Scientist: What surface does this minibinder cover on Prp, the ribosomal processing cysteine protease from Bacillota?

The target is MISVTFFRKENEIDEITVSGHAGYADQGEDIICAAVSVLTISILNGLTEIVGRKDLCEVVKDGYTNFTVPKSSSELQNIKTETLLATYQLGIQGIKEAYGDYLKINEVKK

The starting binder is SSMEELLRLFLEVAGYQVERVKSPELIAMLIHDARSLLESLAKEKPKYKKKAEKIIKKALKLEEKAKEGASAEELRKGFRELKEEIEEII

Here is the predicted structure of the unmutated complex.
Amino acid sequence: MISVTFFRKENEIDEITVSGHAGYADQGEDIICAAVSVLTISILNGLTEIVGRKDLCEVVKDGYTNFTVPKSSSELQNIKTETLLATYQLGIQGIKEAYGDYLKINEVKK
Amino acid sequence: SSMEELLRLFLEVAGYQVERVKSPELIAMLIHDARSLLESLAKEKPKYKKKAEKIIKKALKLEEKAKEGASAEELRKGFRELKEEIEEII
Repeated sequence: MISVTFFRKENEIDEITVSGHAGYADQGEDIICAAVSVLTISILNGLTEIVGRKDLCEVVKDGYTNFTVPKSSSELQNIKTETLLATYQLGIQGIKEAYGDYLKINEVKK
Repeated sequence: SSMEELLRLFLEVAGYQVERVKSPELIAMLIHDARSLLESLAKEKPKYKKKAEKIIKKALKLEEKAKEGASAEELRKGFRELKEEIEEII
């Protein structure tokens, strides 16, 4: 079971957790893990390379990944960041709809 | 549609993105995914079992090197090599 959790502060996504990556064994689950990995890394690259978020914080260990994007003093960067994170959430929801047996999506208000 | 097509698509997209990844652990995650998909292919279609064995062992060694602190550049090079080797057999 892969879990993706979106944490929201003041209705904006500022933290994401992806877990269950290292424990999968079933063929359907490995496909979902690969899709989630590629989507996750693509969005992280977008944040760092396109938006310029050098303040992105990540913790990666044993099938657990956490990403935190602090609020920027640049309002334009905040808008671009939220756009990318909202786009990521749409991608994860699309995977859930296609392969829902292996993916759980959670939302948490801070 | 086929497992080979899915694995090829994963390798192309991940191969493009891995060039921008700074975290060795994230590169190791992509290596792990490639290995797992290849293992699933070999389990589903036995004609790949012998061909994939060496590649799977190489991927396992790279994942262990990541746990031991291997650099992002070493792991990226490893991913490129795995991608080429897998594409040659599928």

Colleague: Mainly a helical face, where the target's Ile31, Ala34, Val38 and Ile41 form a hydrophobic strip bordered by polar Asp30, Ser37 and Asn45. The binder covers it with its first two helices and their connecting loop. All structures and binding outcomes here are computed, not measured.

Scientist: What does the binder mutation p.Arg20Pro do?

Colleague: Predicted binding is stronger, and the mutation is kept. Like arginine, proline in this loop rests against the target's Asn45 and Glu49. Since the partners are unchanged, the benefit may come from proline restricting the loop's backbone.

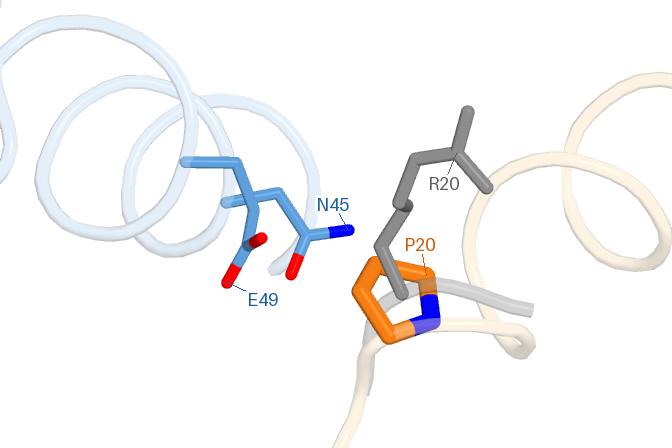
Here p.Arg20Pro appears beside Asn45 and Glu49, with the old side chain gray, the new one orange and target residues blue. Here and below, any dashes link polar atoms that lie close in one sampled model; the text follows the consensus of the predictions, so the two can differ.

Scientist: And adding p.Val13Glu?

Colleague: The modelled interaction gets much stronger, making this the best design so far. Both side chains reach from the first helix to the target's Val38, so the contacts don't explain the gain.

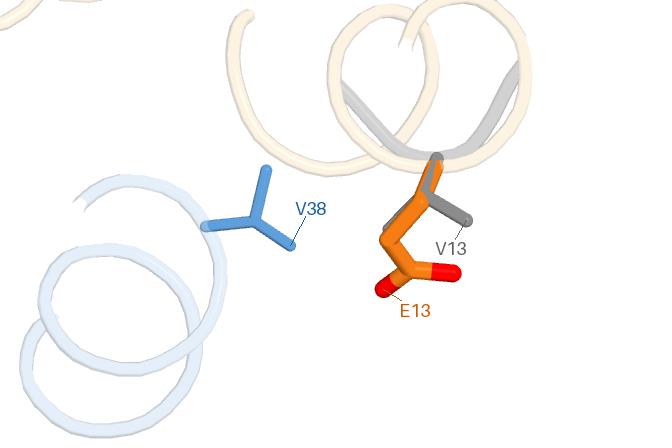
The mutation p.Val13Glu is shown with target Val38.

Scientist: What happens with p.Pro20Arg now?

Colleague: Predicted binding is far weaker, so proline stays. The restored arginine only grazes the target's Asn45 and Glu49, which suggests that proline seats the loop better.

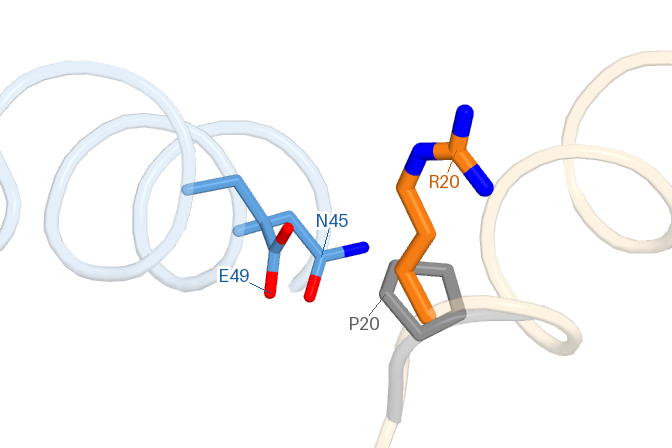
Target Asn45 and Glu49 accompany p.Pro20Arg.

Scientist: How does the candidate with p.Val21Thr fare?

Colleague: The predicted effect is negative, and it is set aside. Valine in the loop skims the target's Ile41 and Asn45, whereas threonine hydrogen-bonds to Asn45, and binder Lys22 gains a salt bridge to target Glu49. However, the binder's Pro20 and Met29 lose their packing against Glu49 and Ile41, respectively, which may outweigh those gains.

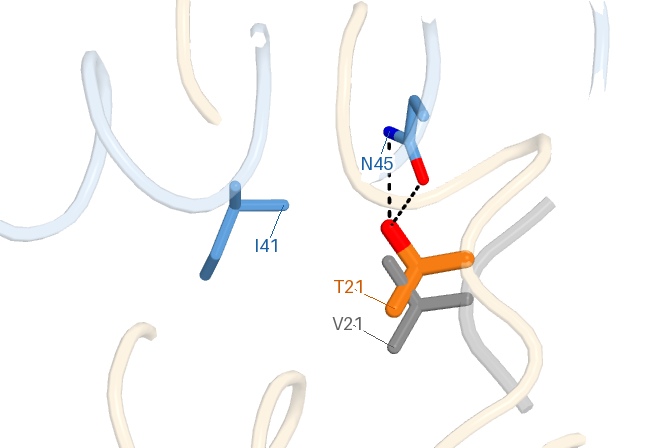
This view shows p.Val21Thr with target Ile41 and Asn45.

Scientist: What about p.Glu44Gln?

Colleague: Predicted binding is essentially unchanged, and glutamate stays. It only brushes the target's Gln27 from the second helix, and glutamine finds no lasting partner, so little seems to depend on it.

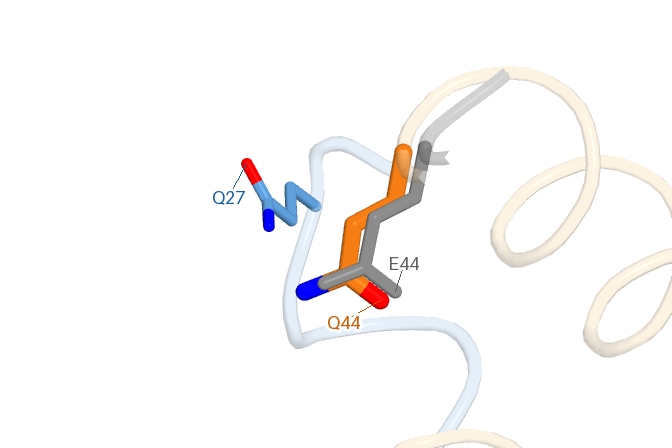
Target Gln27 is drawn with p.Glu44Gln.

Scientist: And p.Met29Gln, p.His32Asn and p.Asp33Tyr together?

Colleague: They are expected to reduce affinity sharply and are dropped. Beforehand, in the second helix, Met29 lies against the target's His21, Ser37 and Ile41, His32 grazes His21, and Asp33 meets Ala34 and hydrogen-bonds to Ser37. This candidate cannot be placed reliably on the target, so its contacts are unknown, and no single mutation can be blamed.

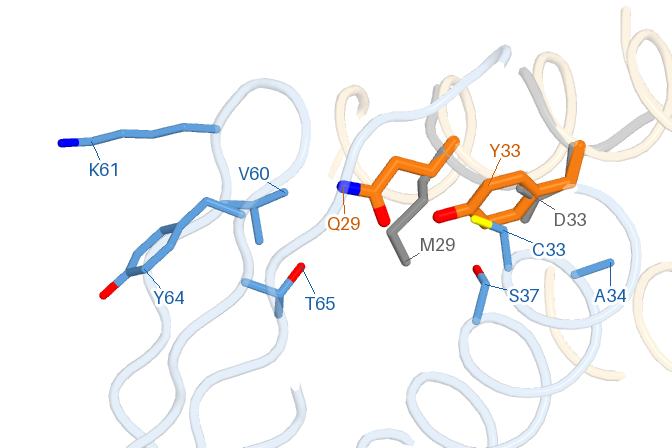
The mutations p.Met29Gln and p.Asp33Tyr appear with target residues including Cys33, Ala34 and Ser37.

Scientist: What does p.Ser23His do?

Colleague: It is predicted to diminish binding, so serine remains. Histidine presses against the target's Glu58 and Val60, which the loop's serine hardly reaches. That added contact doesn't explain the loss.

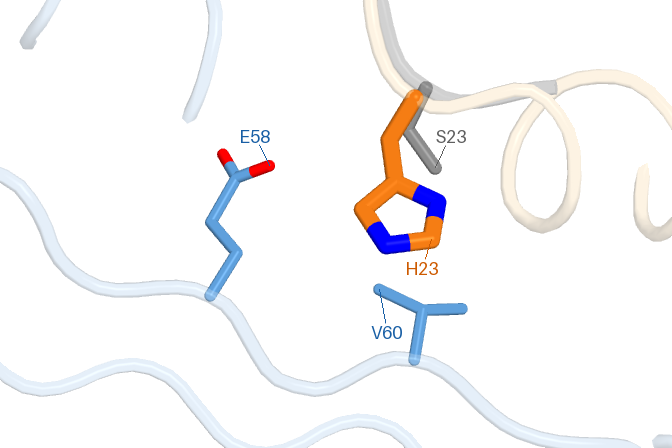
Target Glu58 and Val60 are shown with p.Ser23His.

Scientist: How about combining p.Met3His, p.Pro20Ser and p.Val21Asn?

Colleague: The modelled interaction gets much weaker, and none is kept. Originally, Met3 in the first helix skims the target's Gln27 and Asp30, while Pro20 and Val21 lie by Asn45. The new binding arrangement is uncertain. Losing proline plausibly contributes, though this candidate doesn't isolate it.

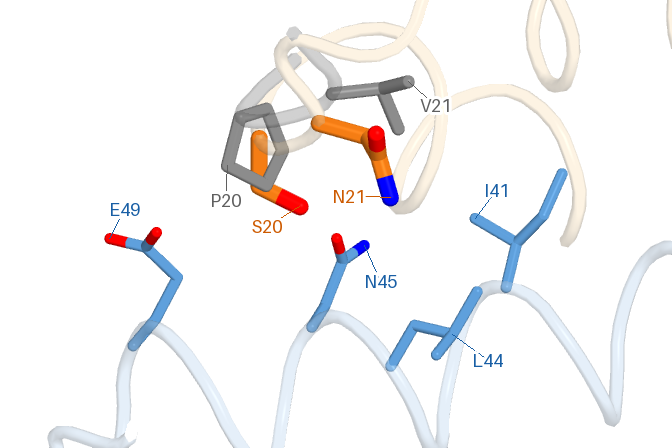
Laid onto the earlier design's pose, p.Pro20Ser and p.Val21Asn appear with target Ile41, Leu44, Asn45 and Glu49.

Scientist: And p.Leu26Met, p.Asp33Asn and p.Leu37Glu?

Colleague: The predicted effect is strongly negative, so these second-helix mutations are dropped. Methionine keeps leucine's contacts with the target's Ile41 and Val60 and adds Leu44, while asparagine preserves those with Ala34 and Ser37. Glutamate, however, scarcely reaches Asp30, Ile31 and Ala34, where leucine sat snugly. The binder shifts, and its Leu6 leaves Ile31. A negative charge near Asp30 could be responsible, but the effects aren't separated.

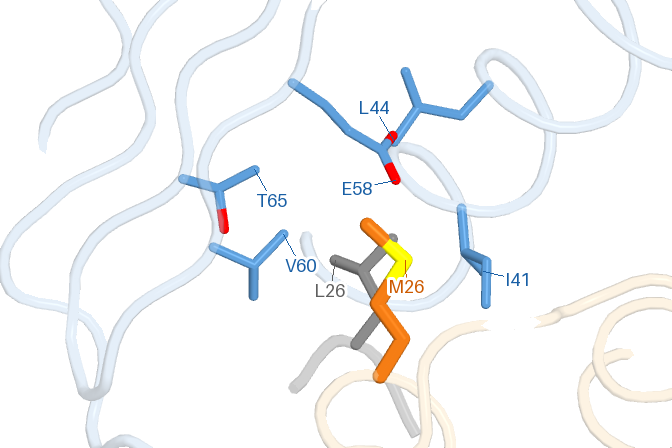
Here p.Leu26Met is drawn with target residues including Ile41, Leu44 and Val60.

Scientist: What about p.Val21Thr, p.Met29Trp and p.Lys50Glu?

Colleague: Together they are predicted to boost binding, and all three join the best design so far. Tryptophan retains methionine's contacts with the target's His21 and Ser37, gives up Ile41, and reaches Val18, Thr40 and Thr65. Threonine again hydrogen-bonds to Asn45, while position 50, in the third helix, has no stable target contact either way. Binder Leu26 also trades target Val60 for Phe67, and binder Asp33 gains a hydrogen bond to His21.

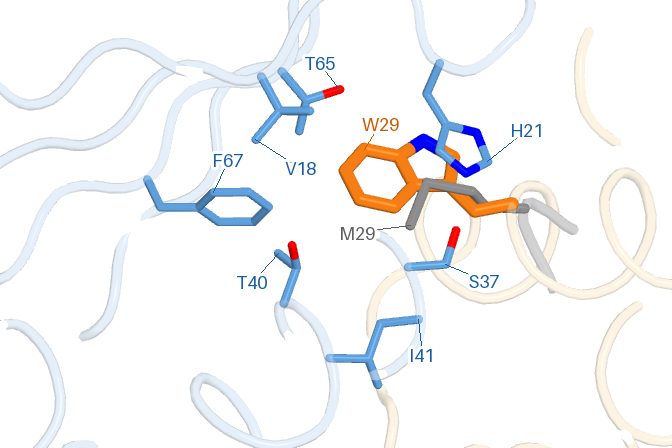
Target residues including Val18, His21, Thr40 and Thr65 accompany p.Met29Trp.

Scientist: What does p.Trp29Met alone do to that design?

Colleague: Predicted binding is weaker, so tryptophan stays. Methionine holds only the target's His21 and Ser37. Binder Leu26 returns to Val60, and the binder's Ser23 and Asp33 lose hydrogen bonds to Glu58 and His21, respectively. This isolates a benefit from tryptophan, whose broad ring probably fills the site better.

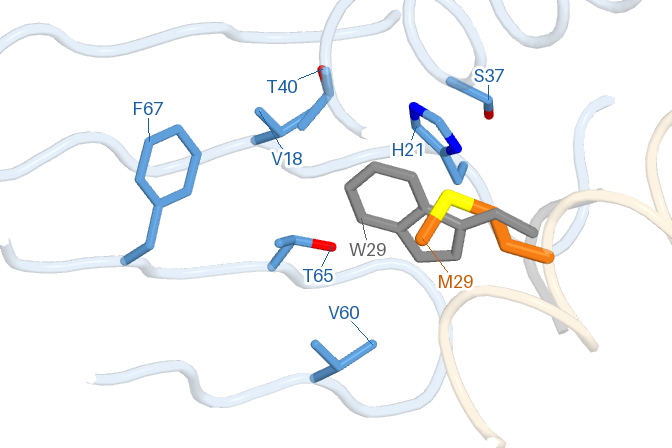
This view shows p.Trp29Met with target residues including Val18, His21 and Ser37.

Scientist: How does p.Gln17Ile fare?

Colleague: It is expected to reduce affinity greatly and is discarded. Glutamine, in the first helix, touches the target's Ser42 and hydrogen-bonds to Asn45. Isoleucine leans on Val38 and Ile41 instead, keeping only the backbone bond to Asn45, while binder Glu13 loses Val38. Hydrophobic contact apparently cannot replace the amide's hydrogen bond.

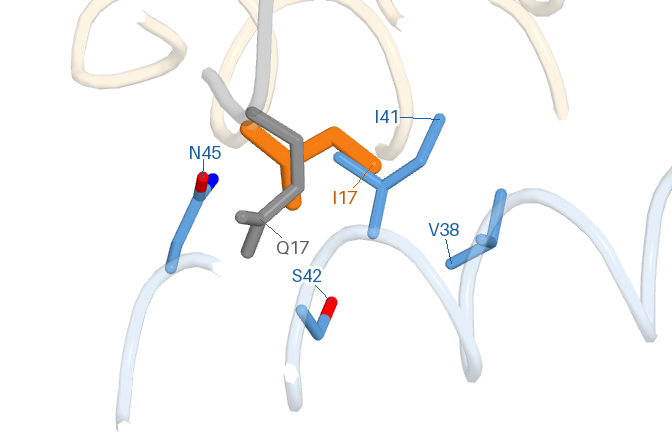
Target Val38, Ile41, Ser42 and Asn45 appear with p.Gln17Ile.

Scientist: And p.Ser36Tyr?

Colleague: The modelled interaction gets far weaker, so serine stays in the second helix. It lightly touches the target's Ala25 and Asp30, whereas tyrosine lies against Tyr24 and Asp30 and hydrogen-bonds to the backbone of Tyr24 and Ala25. Meanwhile, the binder's Leu26 loses Phe67 and its Asp33 loses His21, suggesting that the bulky ring disturbs the fit elsewhere.

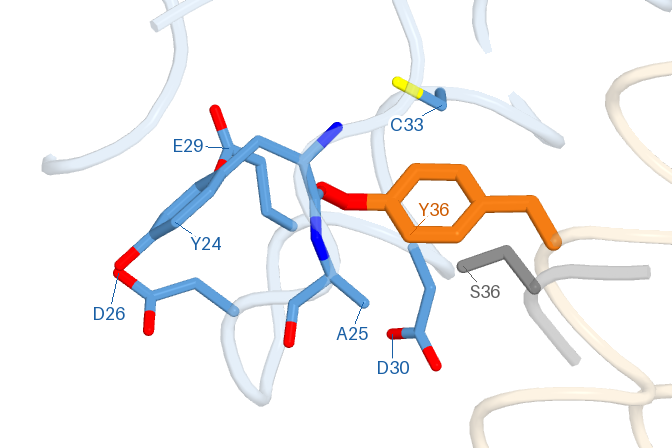
Here p.Ser36Tyr is shown with target residues including Tyr24, Ala25 and Asp30.

Scientist: What happens with p.Phe10Asp?

Colleague: Predicted binding is much weaker, and phenylalanine is retained. From the first helix, its ring covers the target's Ala34 and Val38. Aspartate hardly reaches them, and binder Leu6 loses Ile31. A short, charged side chain probably suits this nonpolar patch poorly.

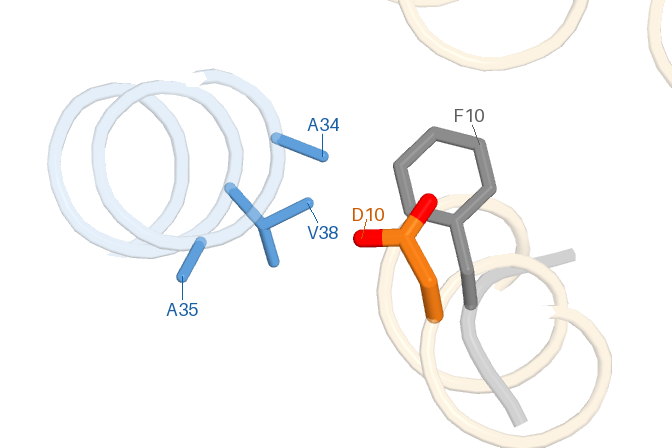
Target Ala34, Ala35 and Val38 are drawn with p.Phe10Asp.

Scientist: What about the candidate with p.Pro20Arg, p.Trp29Met and p.Ala72Arg?

Colleague: The combination is predicted to diminish binding greatly and is dropped. Arg20 merely brushes the target's Asn45, and Met29 gives up Val18, Thr40 and Thr65 while regaining Ile41. Position 72, in the fourth helix, has no persistent target contact before or after. Both reversions are unfavorable alone, so they probably contribute.

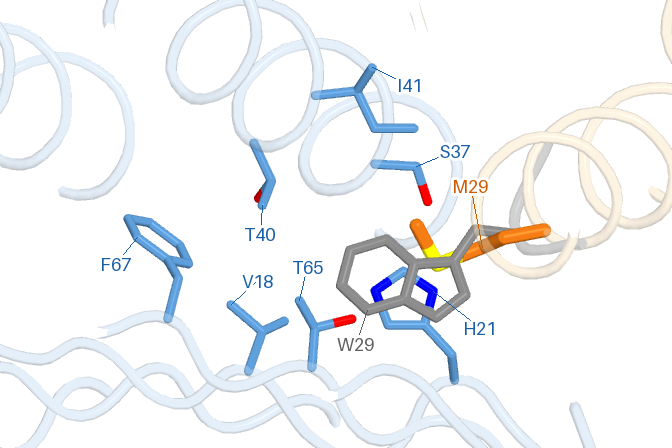
The mutation p.Trp29Met appears with target residues including Val18, Thr40 and Ile41.

Scientist: And p.Pro20Arg, p.Glu25Lys and p.Trp29Met?

Colleague: The predicted effect is again strongly negative, and none is carried forward. Arg20 loosens contact with the target's Asn45 and Glu49, and methionine lacks tryptophan's reach. In the second helix, Lys25 meets target Val60 as glutamate does, and its own effect is unresolved.

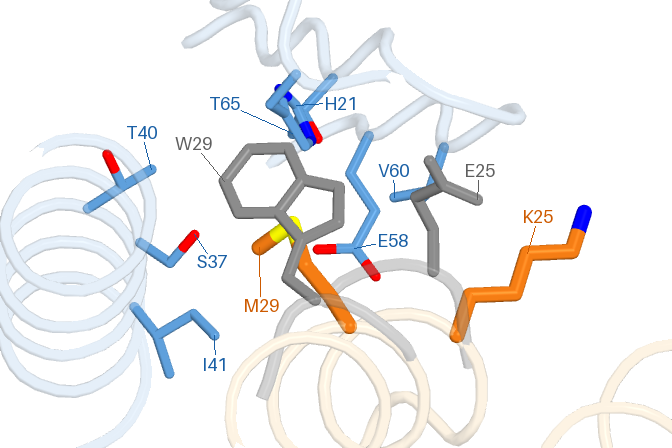
Target residues including His21, Glu58 and Val60 accompany p.Trp29Met and p.Glu25Lys.

Scientist: What does p.Leu30Ser do?

Colleague: It is expected to reduce affinity sharply, so leucine stays. Leucine reaches from the second helix onto the target's Ile41, which small, polar serine only grazes, probably leaving a gap in the hydrophobic contact.

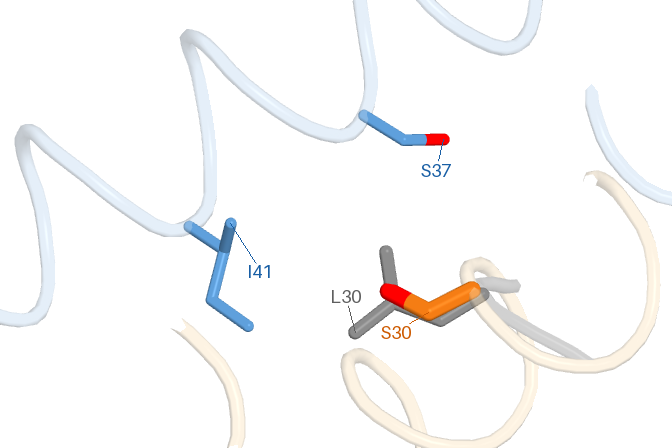
This view shows p.Leu30Ser with target Ser37 and Ile41.

Scientist: Which design is best overall?

Colleague: The one carrying p.Val13Glu, p.Arg20Pro, p.Val21Thr, p.Met29Trp and p.Lys50Glu. Its predicted binding is far stronger than the starting binder's, and its interface is modelled with confidence.

Its sequence is SSMEELLRLFLEEAGYQVEPTKSPELIAWLIHDARSLLESLAKEKPKYKEKAEKIIKKALKLEEKAKEGASAEELRKGFRELKEEIEEII

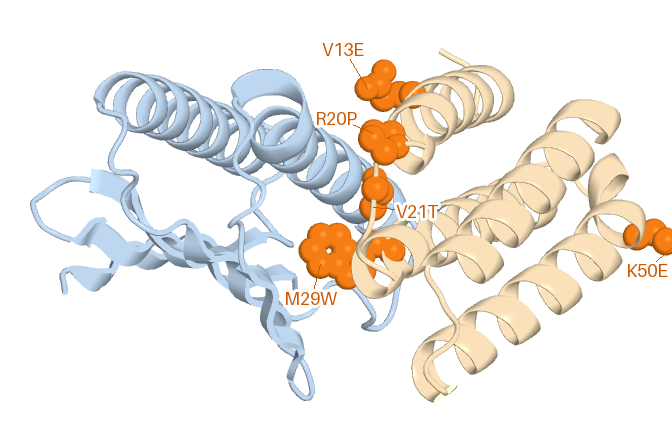
The final complex shows the target in pale blue and the binder in pale orange, with side chains that differ from the start as orange spheres.

Scientist: So what does this target want from a binder?

Colleague: The predictions favor hydrophobic cover for the target's helix, with binder Phe10 over Ala34 and Val38, Leu30 on Ile41, and probably Leu37 by Ile31. They favor a broad aromatic side chain at binder position 29, reaching the target's Val18, Thr40 and Thr65. Around target Asn45, they prefer the binder's hydrogen-bonding Gln17 and rigid Pro20. Glutamate is strongly preferred to valine at position 13, for unclear reasons. Binder Asp33 hydrogen-bonds to the target's His21 and Ser37, though its contribution is never isolated, and neither Thr21 nor Glu50 has a demonstrated benefit alone.

They disfavor small polar replacements at binder positions 10 and 30, isoleucine at 17, arginine at 20, and bulky rings at 23 and 36, even where those rings add contacts.